The target is the N-terminal region of a bifunctional DNA primase/polymerase from Streptomyces.

Target sequence: MSNASQADSVWSGRLEPDQATRDTWSSSPHSTVLVGCGLEWDAIVIAPLERGLAALSRLGLPMDRGYPVLADYVRQELIVHVPAGTARRCTAQGTRSLTTGSWLLVPAGQRGSICATWLSIPHHTRLRFVDPGELSDALRQVDQTGAASHASLLPPP

Starting minibinder sequence: DIKKLLDALLEFLEAAYEEFKPKNGNGGDSKIIRLFDEIYDKIKYLYRIFSDDDDGGDDKSKPVPKKFRKQLVQIWEEILQLIAEFIALIEERR

A model of the two together, with the target as the first chain:
Amino acid sequence: MSNASQADSVWSGRLEPDQATRDTWSSSPHSTVLVGCGLEWDAIVIAPLERGLAALSRLGLPMDRGYPVLADYVRQELIVHVPAGTARRCTAQGTRSLTTGSWLLVPAGQRGSICATWLSIPHHTRLRFVDPGELSDALRQVDQTGAASHASLLPPP
Amino acid sequence: DIKKLLDALLEFLEAAYEEFKPKNGNGGDSKIIRLFDEIYDKIKYLYRIFSDDDDGGDDKSKPVPKKFRKQLVQIWEEILQLIAEFIALIEERR
Repeated sequence: MSNASQADSVWSGRLEPDQATRDTWSSSPHSTVLVGCGLEWDAIVIAPLERGLAALSRLGLPMDRGYPVLADYVRQELIVHVPAGTARRCTAQGTRSLTTGSWLLVPAGQRGSICATWLSIPHHTRLRFVDPGELSDALRQVDQTGAASHASLLPPP
Repeated sequence: DIKKLLDALLEFLEAAYEEFKPKNGNGGDSKIIRLFDEIYDKIKYLYRIFSDDDDGGDDKSKPVPKKFRKQLVQIWEEILQLIAEFIALIEERR
């Protein structure tokens, strides 16, 4: 994924970085940055990664339509952005809500990293979010149907 | 030895964290705590990669797939960037 610079630029611009941070982003194409949650968005952290992917599949959401979804391959977690103030609506077990007072690692540069990889790139001008209640229901459905999912989710190239 | 380097980094991070962790249960600085957790988890990940290597080499340039080598370098560079950010934030708070 090498052509997401415009969408990343808009998303990273919403972080209002100081001068030192901007200089770092310019010099490192795989830069990441910690951003506060609760103002522009909340997030749901789903473990393990394959469980989160199965839930997104059950939702049938188009992954090329700007719903921000990150993978953290170091922690084997999927991170799904949801509207600010709504993370607590996801009540499925084995999830963490990131809201006011929480911080999320996001790509700031073009390439992203193994620790913060866009699986669904944010729309370049619009905030599009997964509904946390629907995500919660999808996770419960995944949990009820058992672990028929394939477990060969390797780090991306 | 890469494991010795990782051990030294962990000792440094833990000492710095002790200075800024919650002392009276008030939670401390949440960004400093999150930076610590991000760095710590990445170091643990590197520990796992180098501990699962059974090729017999102790060199950081072990024969791993080219794609995996890039990921290891990328994680290492991110660790260094986060450490710099952590140090800057600590100095800002002193």

All structures and binding effects here are computed rather than measured, so read each as a prediction.

## Variant 1

Q: The starting binder is the first template, the design each variant is built on and compared with. Its K31 touches target W103, E38 salt-bridges target R75 and touches L105, and Q81 meets target T24 and T32. Which way does K31L+E38D+Q81S shift affinity?

A: Downward; affinity likely drops, so the template stays. The variant cannot be placed reliably on the target, and no single mutation can be blamed.

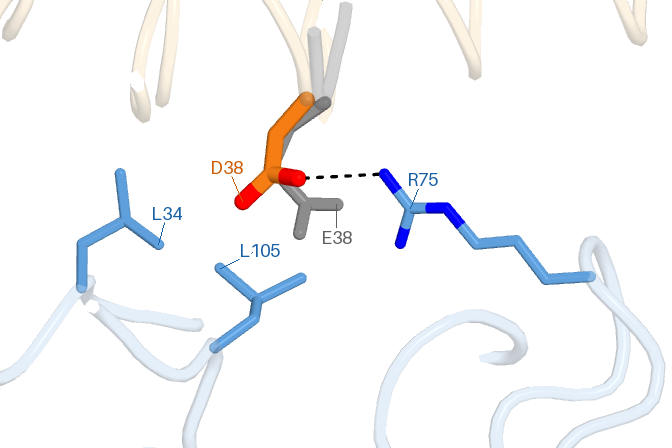
E38D near target R75 and L105, with the old side chain gray, the new one orange and target residues blue. These views use one predicted model apiece and draw its polar contacts as dashes; the text follows the consensus of the predictions, so the two can differ.

## Variant 2

Q: Binder L35 touches target L34, while D37's backbone and E38 engage target R75. Does L35I+D37S+E38R at least equal the template?

A: No, it is predicted to fall short. Its contacts are uncertain, but removing two acids and adding a positive charge near target R75 may cause repulsion.

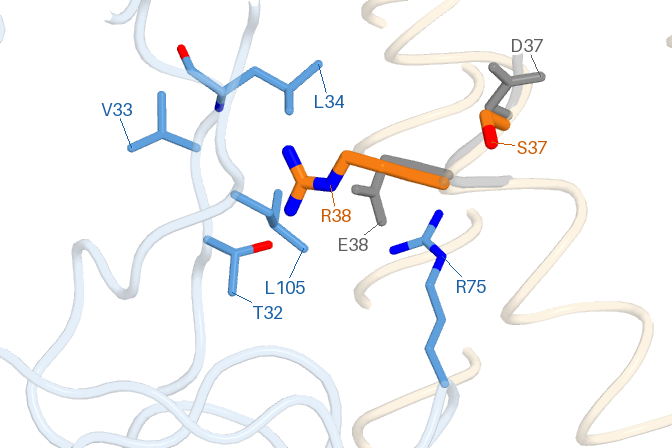
E38R and D37S on the earlier pose, near target R75.

## Variant 3

Q: Is binding gained or reduced with E38R alone, which replaces a salt-bridge partner of target R75?

A: Reduced, by prediction. No dependable binding mode emerges, plausibly because two arginines now repel where opposite charges paired.

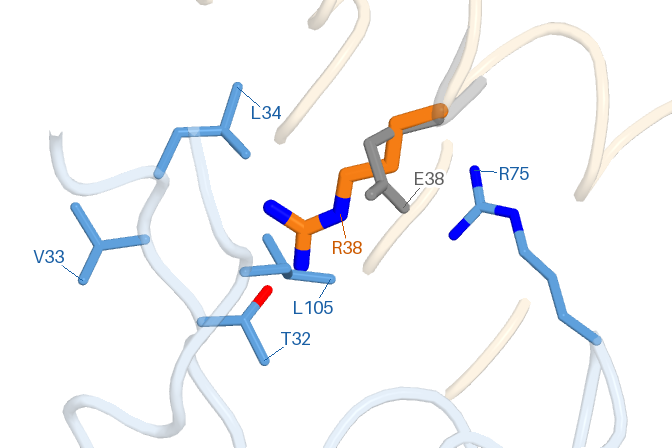
E38R on the earlier pose, near target R75 and L105.

## Variant 4

Q: Binder K31, on helix 2, rests against target W103. Predict the direction in which K31F shifts affinity.

A: Neither direction; affinity is likely about unchanged, and the template keeps lysine. F31 touches target L34 and W103, while binder E78 loses its packing against target T32. The gain and loss may cancel.

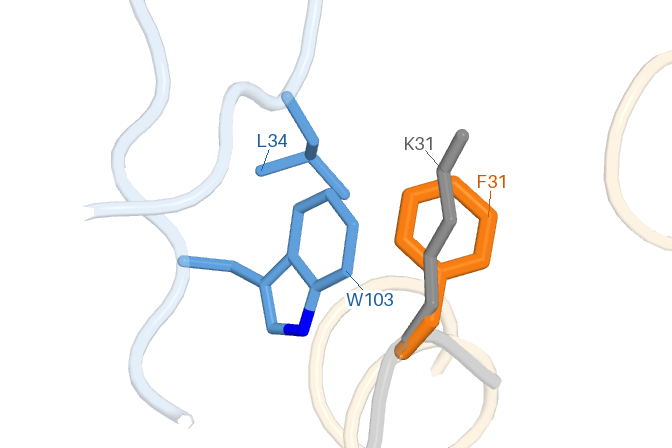
K31F beside target L34 and W103.

## Variant 5

Q: Binder Y45, also on helix 2, lies against target V74. I need a binder at least as good as the template. Does Y45H clear that bar?

A: No, it likely falls short. Its placement is unresolved, but the smaller, more polar histidine may cover the valine less well.

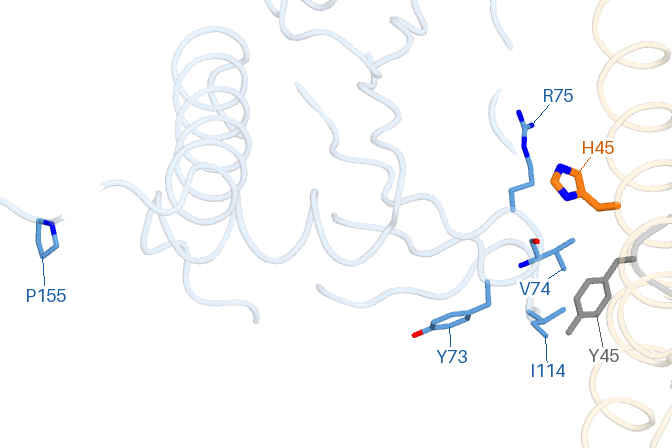
Y45H near target V74.

## Variant 6

Q: On binder helix 3, Q71 and I75 touch target I114, and Q81 meets target T24 and T32. Is binding gained or reduced with Q71H+I75E+Q81E?

A: Predicted binding is reduced, with no trustworthy contacts to inspect. A charge beside the target's nonpolar I114 could be costly, though I75E is not isolated here.

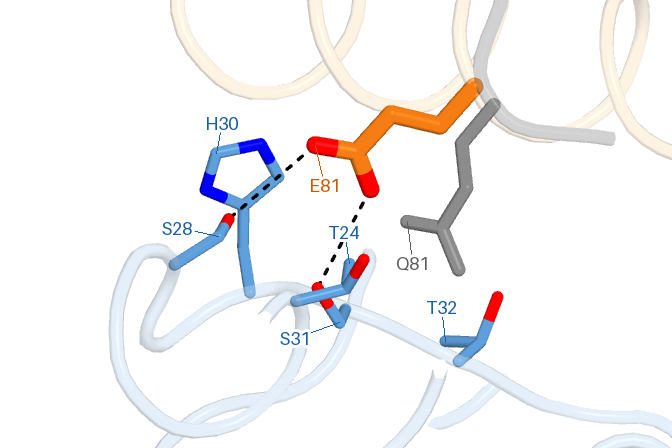
Q81E near target T24, S28 and T32.

## Variant 7

Q: Binder I75 makes a hydrophobic contact with target I114. Which way does I75N move affinity?

A: Downward; affinity likely drops. The modelled complex is uncertain, but asparagine's polar amide may suit this contact poorly, and it also favors helices less.

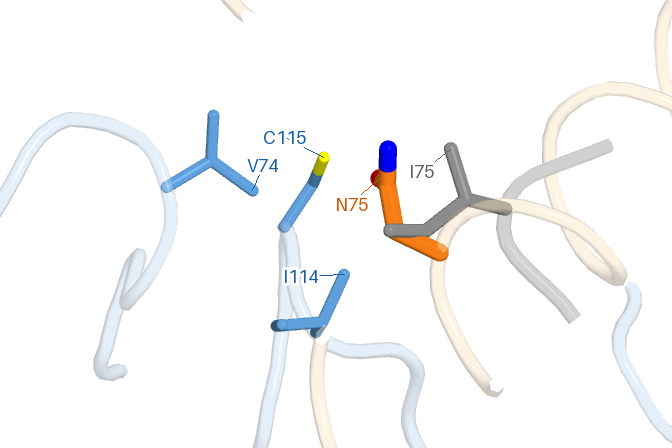
I75N near target I114 and C115.

## Variant 8

Q: Binder R34 touches target L34 and W103, E38 pairs with target R75, and E78 hydrogen-bonds to target T32 and S113. Does R34Q+E38P+E78Q measure up to the template?

A: No, it is expected to bind less well, and its position is unclear. Several polar contacts are at risk together, and proline may distort helix 2.

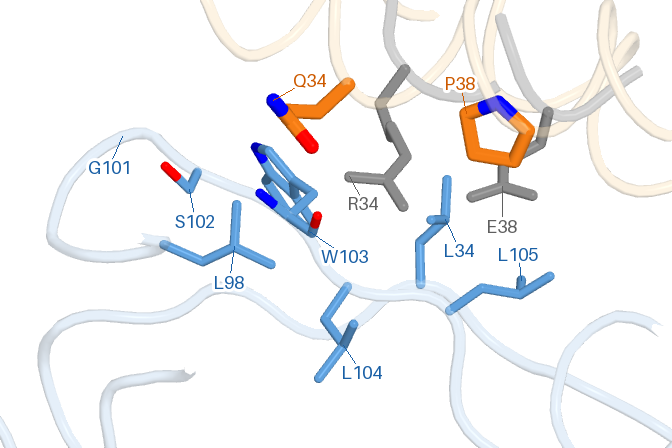
R34Q and E38P near target L34, W103 and L105.

## Variant 9

Q: Is binding gained or reduced with Y45Q, which replaces the binder ring lying against target V74?

A: Likely reduced. The new contacts are unknown, but losses with both glutamine and histidine suggest that this spot prefers a large aromatic surface.

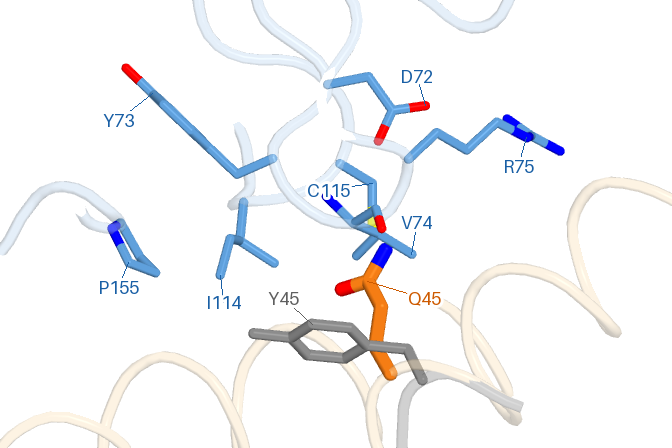
Y45Q on the earlier pose, near target V74.

## Variant 10

Q: Binder K42 touches target C115, I75 touches target I114, and Q81 meets target T24 and T32. Predict how K42R+I75S+Q81R shifts affinity.

A: In neither direction; predicted affinity is about the same, and the template stays. Without a reliable structure, contacts cannot explain this. Position 75 evidently tolerates a polar residue in this combination.

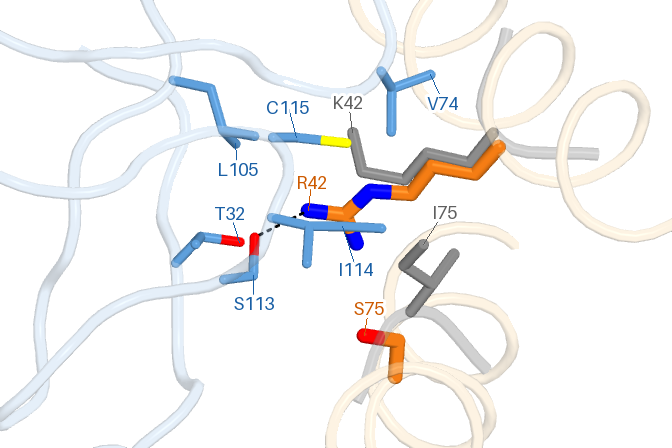
K42R and I75S near target I114 and C115.

## Variant 11

Q: Binder K31 touches target W103, L35 touches target L34, and K67 on helix 3 has no consistent target partner. Is K31M+L35W+K67A at least as good as the template?

A: No, it likely falls short. Tryptophan might crowd target L34, but an uncertain complex and simultaneous mutations leave the cause open.

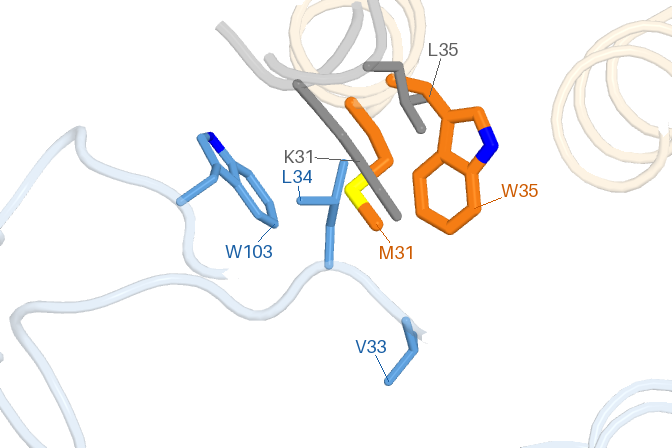
K31M and L35W near target L34 and W103.

## Variant 12

Q: Binder S30 hydrogen-bonds to target W103, Q71 touches target I114, and Q81 hydrogen-bonds to the target's T32 backbone. Is binding gained or reduced with S30L+Q71I+Q81S?

A: Reduced, the prediction says, with no settled arrangement on the target. Lost hydrogen bonds may contribute, since leucine's side chain forms none and serine has less reach than glutamine.

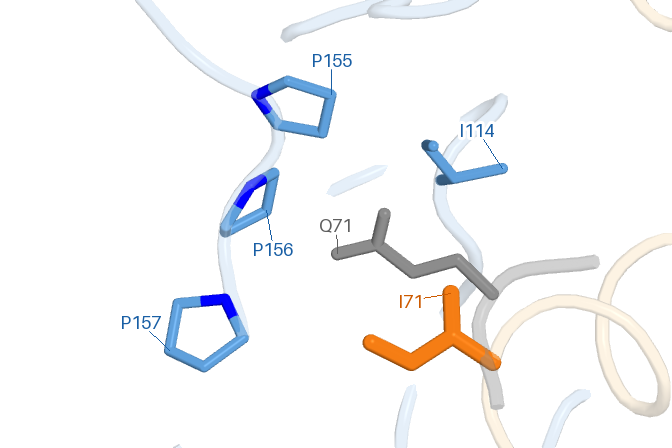
Q71I on the earlier pose, near target I114 and P156.

## Variant 13

Q: Binder K31 leans on target W103. Which way does K31M alone shift affinity?

A: Downward; affinity likely drops. No dependable contacts explain why, but making this position nonpolar is apparently not enough to help.

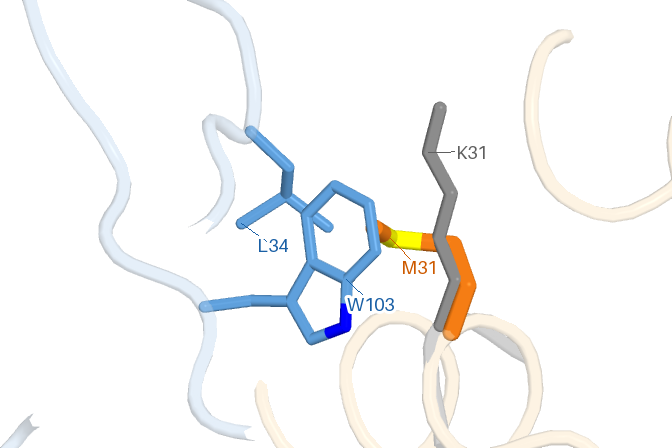
K31M on the earlier pose, beside target L34 and W103.

## Variant 14

Q: Binder E38 engages target R75 and L105, K42 touches target C115, and Q81 meets target T24 and T32. Does E38D+K42Y+Q81F clear the bar set by the template?

A: Yes, it is predicted to surpass it and becomes the template. D38 keeps the salt bridge but leaves target L105, Y42 touches target V74 as well as C115, and F81 shifts to target S28. Added aromatic packing may help, though no mutation can be credited alone.

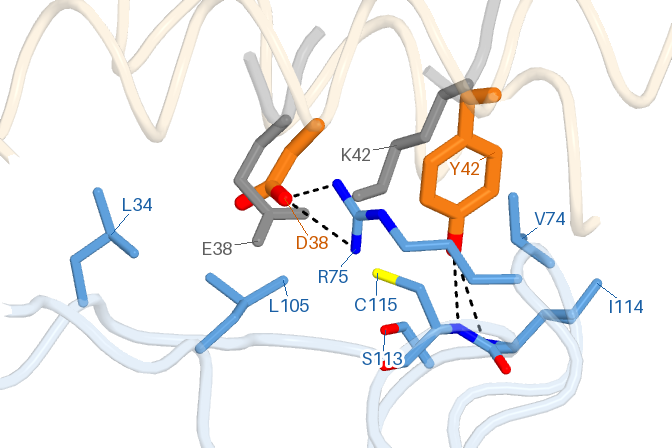
K42Y and E38D near target V74, R75 and C115.

## Variant 15

Q: In the new template, K31 touches target L34 and W103. Is binding gained or reduced with K31I?

A: Predicted binding is greatly reduced, so lysine stays. The complex becomes uncertain. The shorter, beta-branched isoleucine may fit against target W103 less well than lysine or phenylalanine, although branching cannot explain methionine's result.

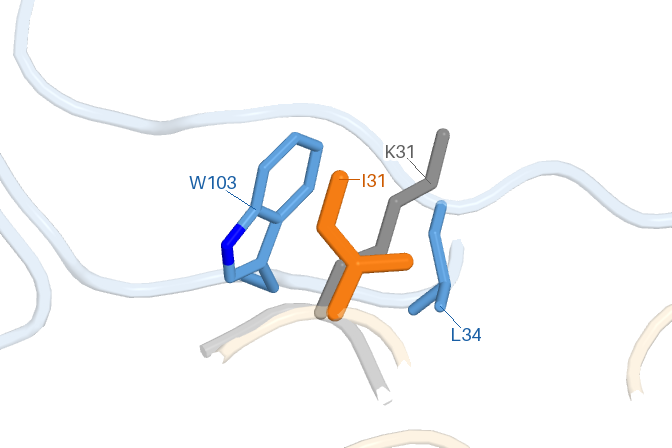
K31I on the earlier pose, beside target L34 and W103.

## Variant 16

Q: Binder R34 lies against target L34 and W103 and hydrogen-bonds to the W103 backbone, but sits near the like-charged target R75. Predict the direction in which R34N shifts affinity.

A: Downward; affinity likely drops sharply, and arginine stays. The binding mode is unresolved. Asparagine is probably too short to keep those contacts, a loss that outweighs any relief from repulsion.

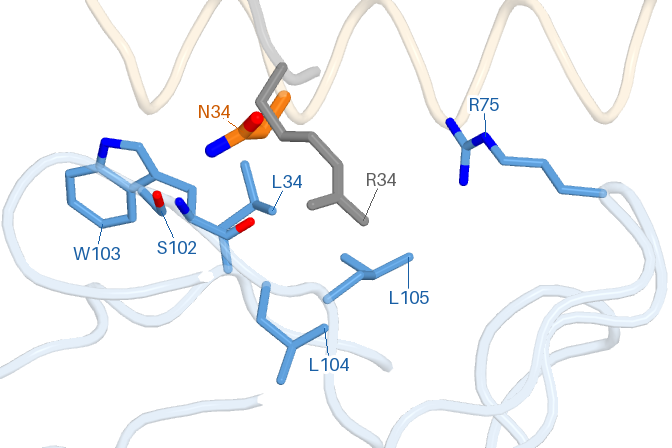
R34N on the earlier pose, near target L34, R75 and W103.

## Variant 17

Q: In this template, Q71 on helix 3 makes no consistent contact with the target. Does Q71Y at least match the template?

A: Yes, it is predicted to surpass it by far and is carried forward. Y71 nestles against target I114 and P156, and binder Q74 gains a hydrogen bond to the target's I114 backbone. The ring likely covers these nonpolar loop residues and steadies helix 3 against them.

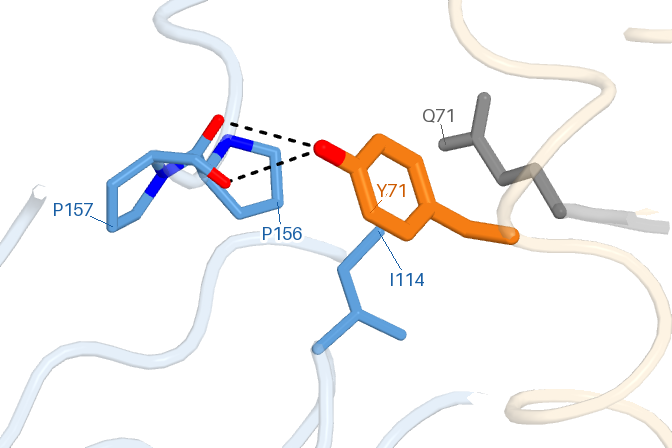
Q71Y near target I114 and P156, with the old binder laid onto the new pose.

## What the target wants

The best design is E38D+K42Y+Q71Y+Q81F, with a confidently modelled interface and far better predicted binding than the start.

Final sequence: DIKKLLDALLEFLEAAYEEFKPKNGNGGDSKIIRLFDDIYDYIKYLYRIFSDDDDGGDDKSKPVPKKFRKYLVQIWEEILFLIAEFIALIEERR

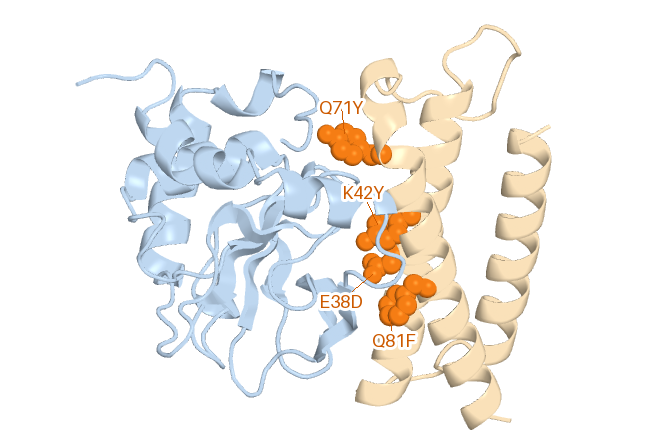
The final complex, with the target pale blue, the binder pale orange and mutated side chains as orange spheres.

The predictions favor aromatic side chains against the target's nonpolar loop residues. The clearest case is binder Y71 against target I114 and P156, alongside binder F68 on target L154 and P155. Binder Y45 and Y42 cover target V74, although Y42, like F81, is supported only as part of a combination.

On helix 2, the predictions favor the long R34 and K31 across target L34 and W103, with phenylalanine tolerated at 31 in the starting design. They also favor an acid at 38, which joins binder D41 in pairing with target R75. On helix 3, the model has I75 touching target I114, Q74 hydrogen-bonding to that residue's backbone, and E78 to target T32 and S113.

In the binder, the predictions argue against arginine at 38, asparagine at 34 or 75, methionine or isoleucine at 31, and smaller polar residues at 45.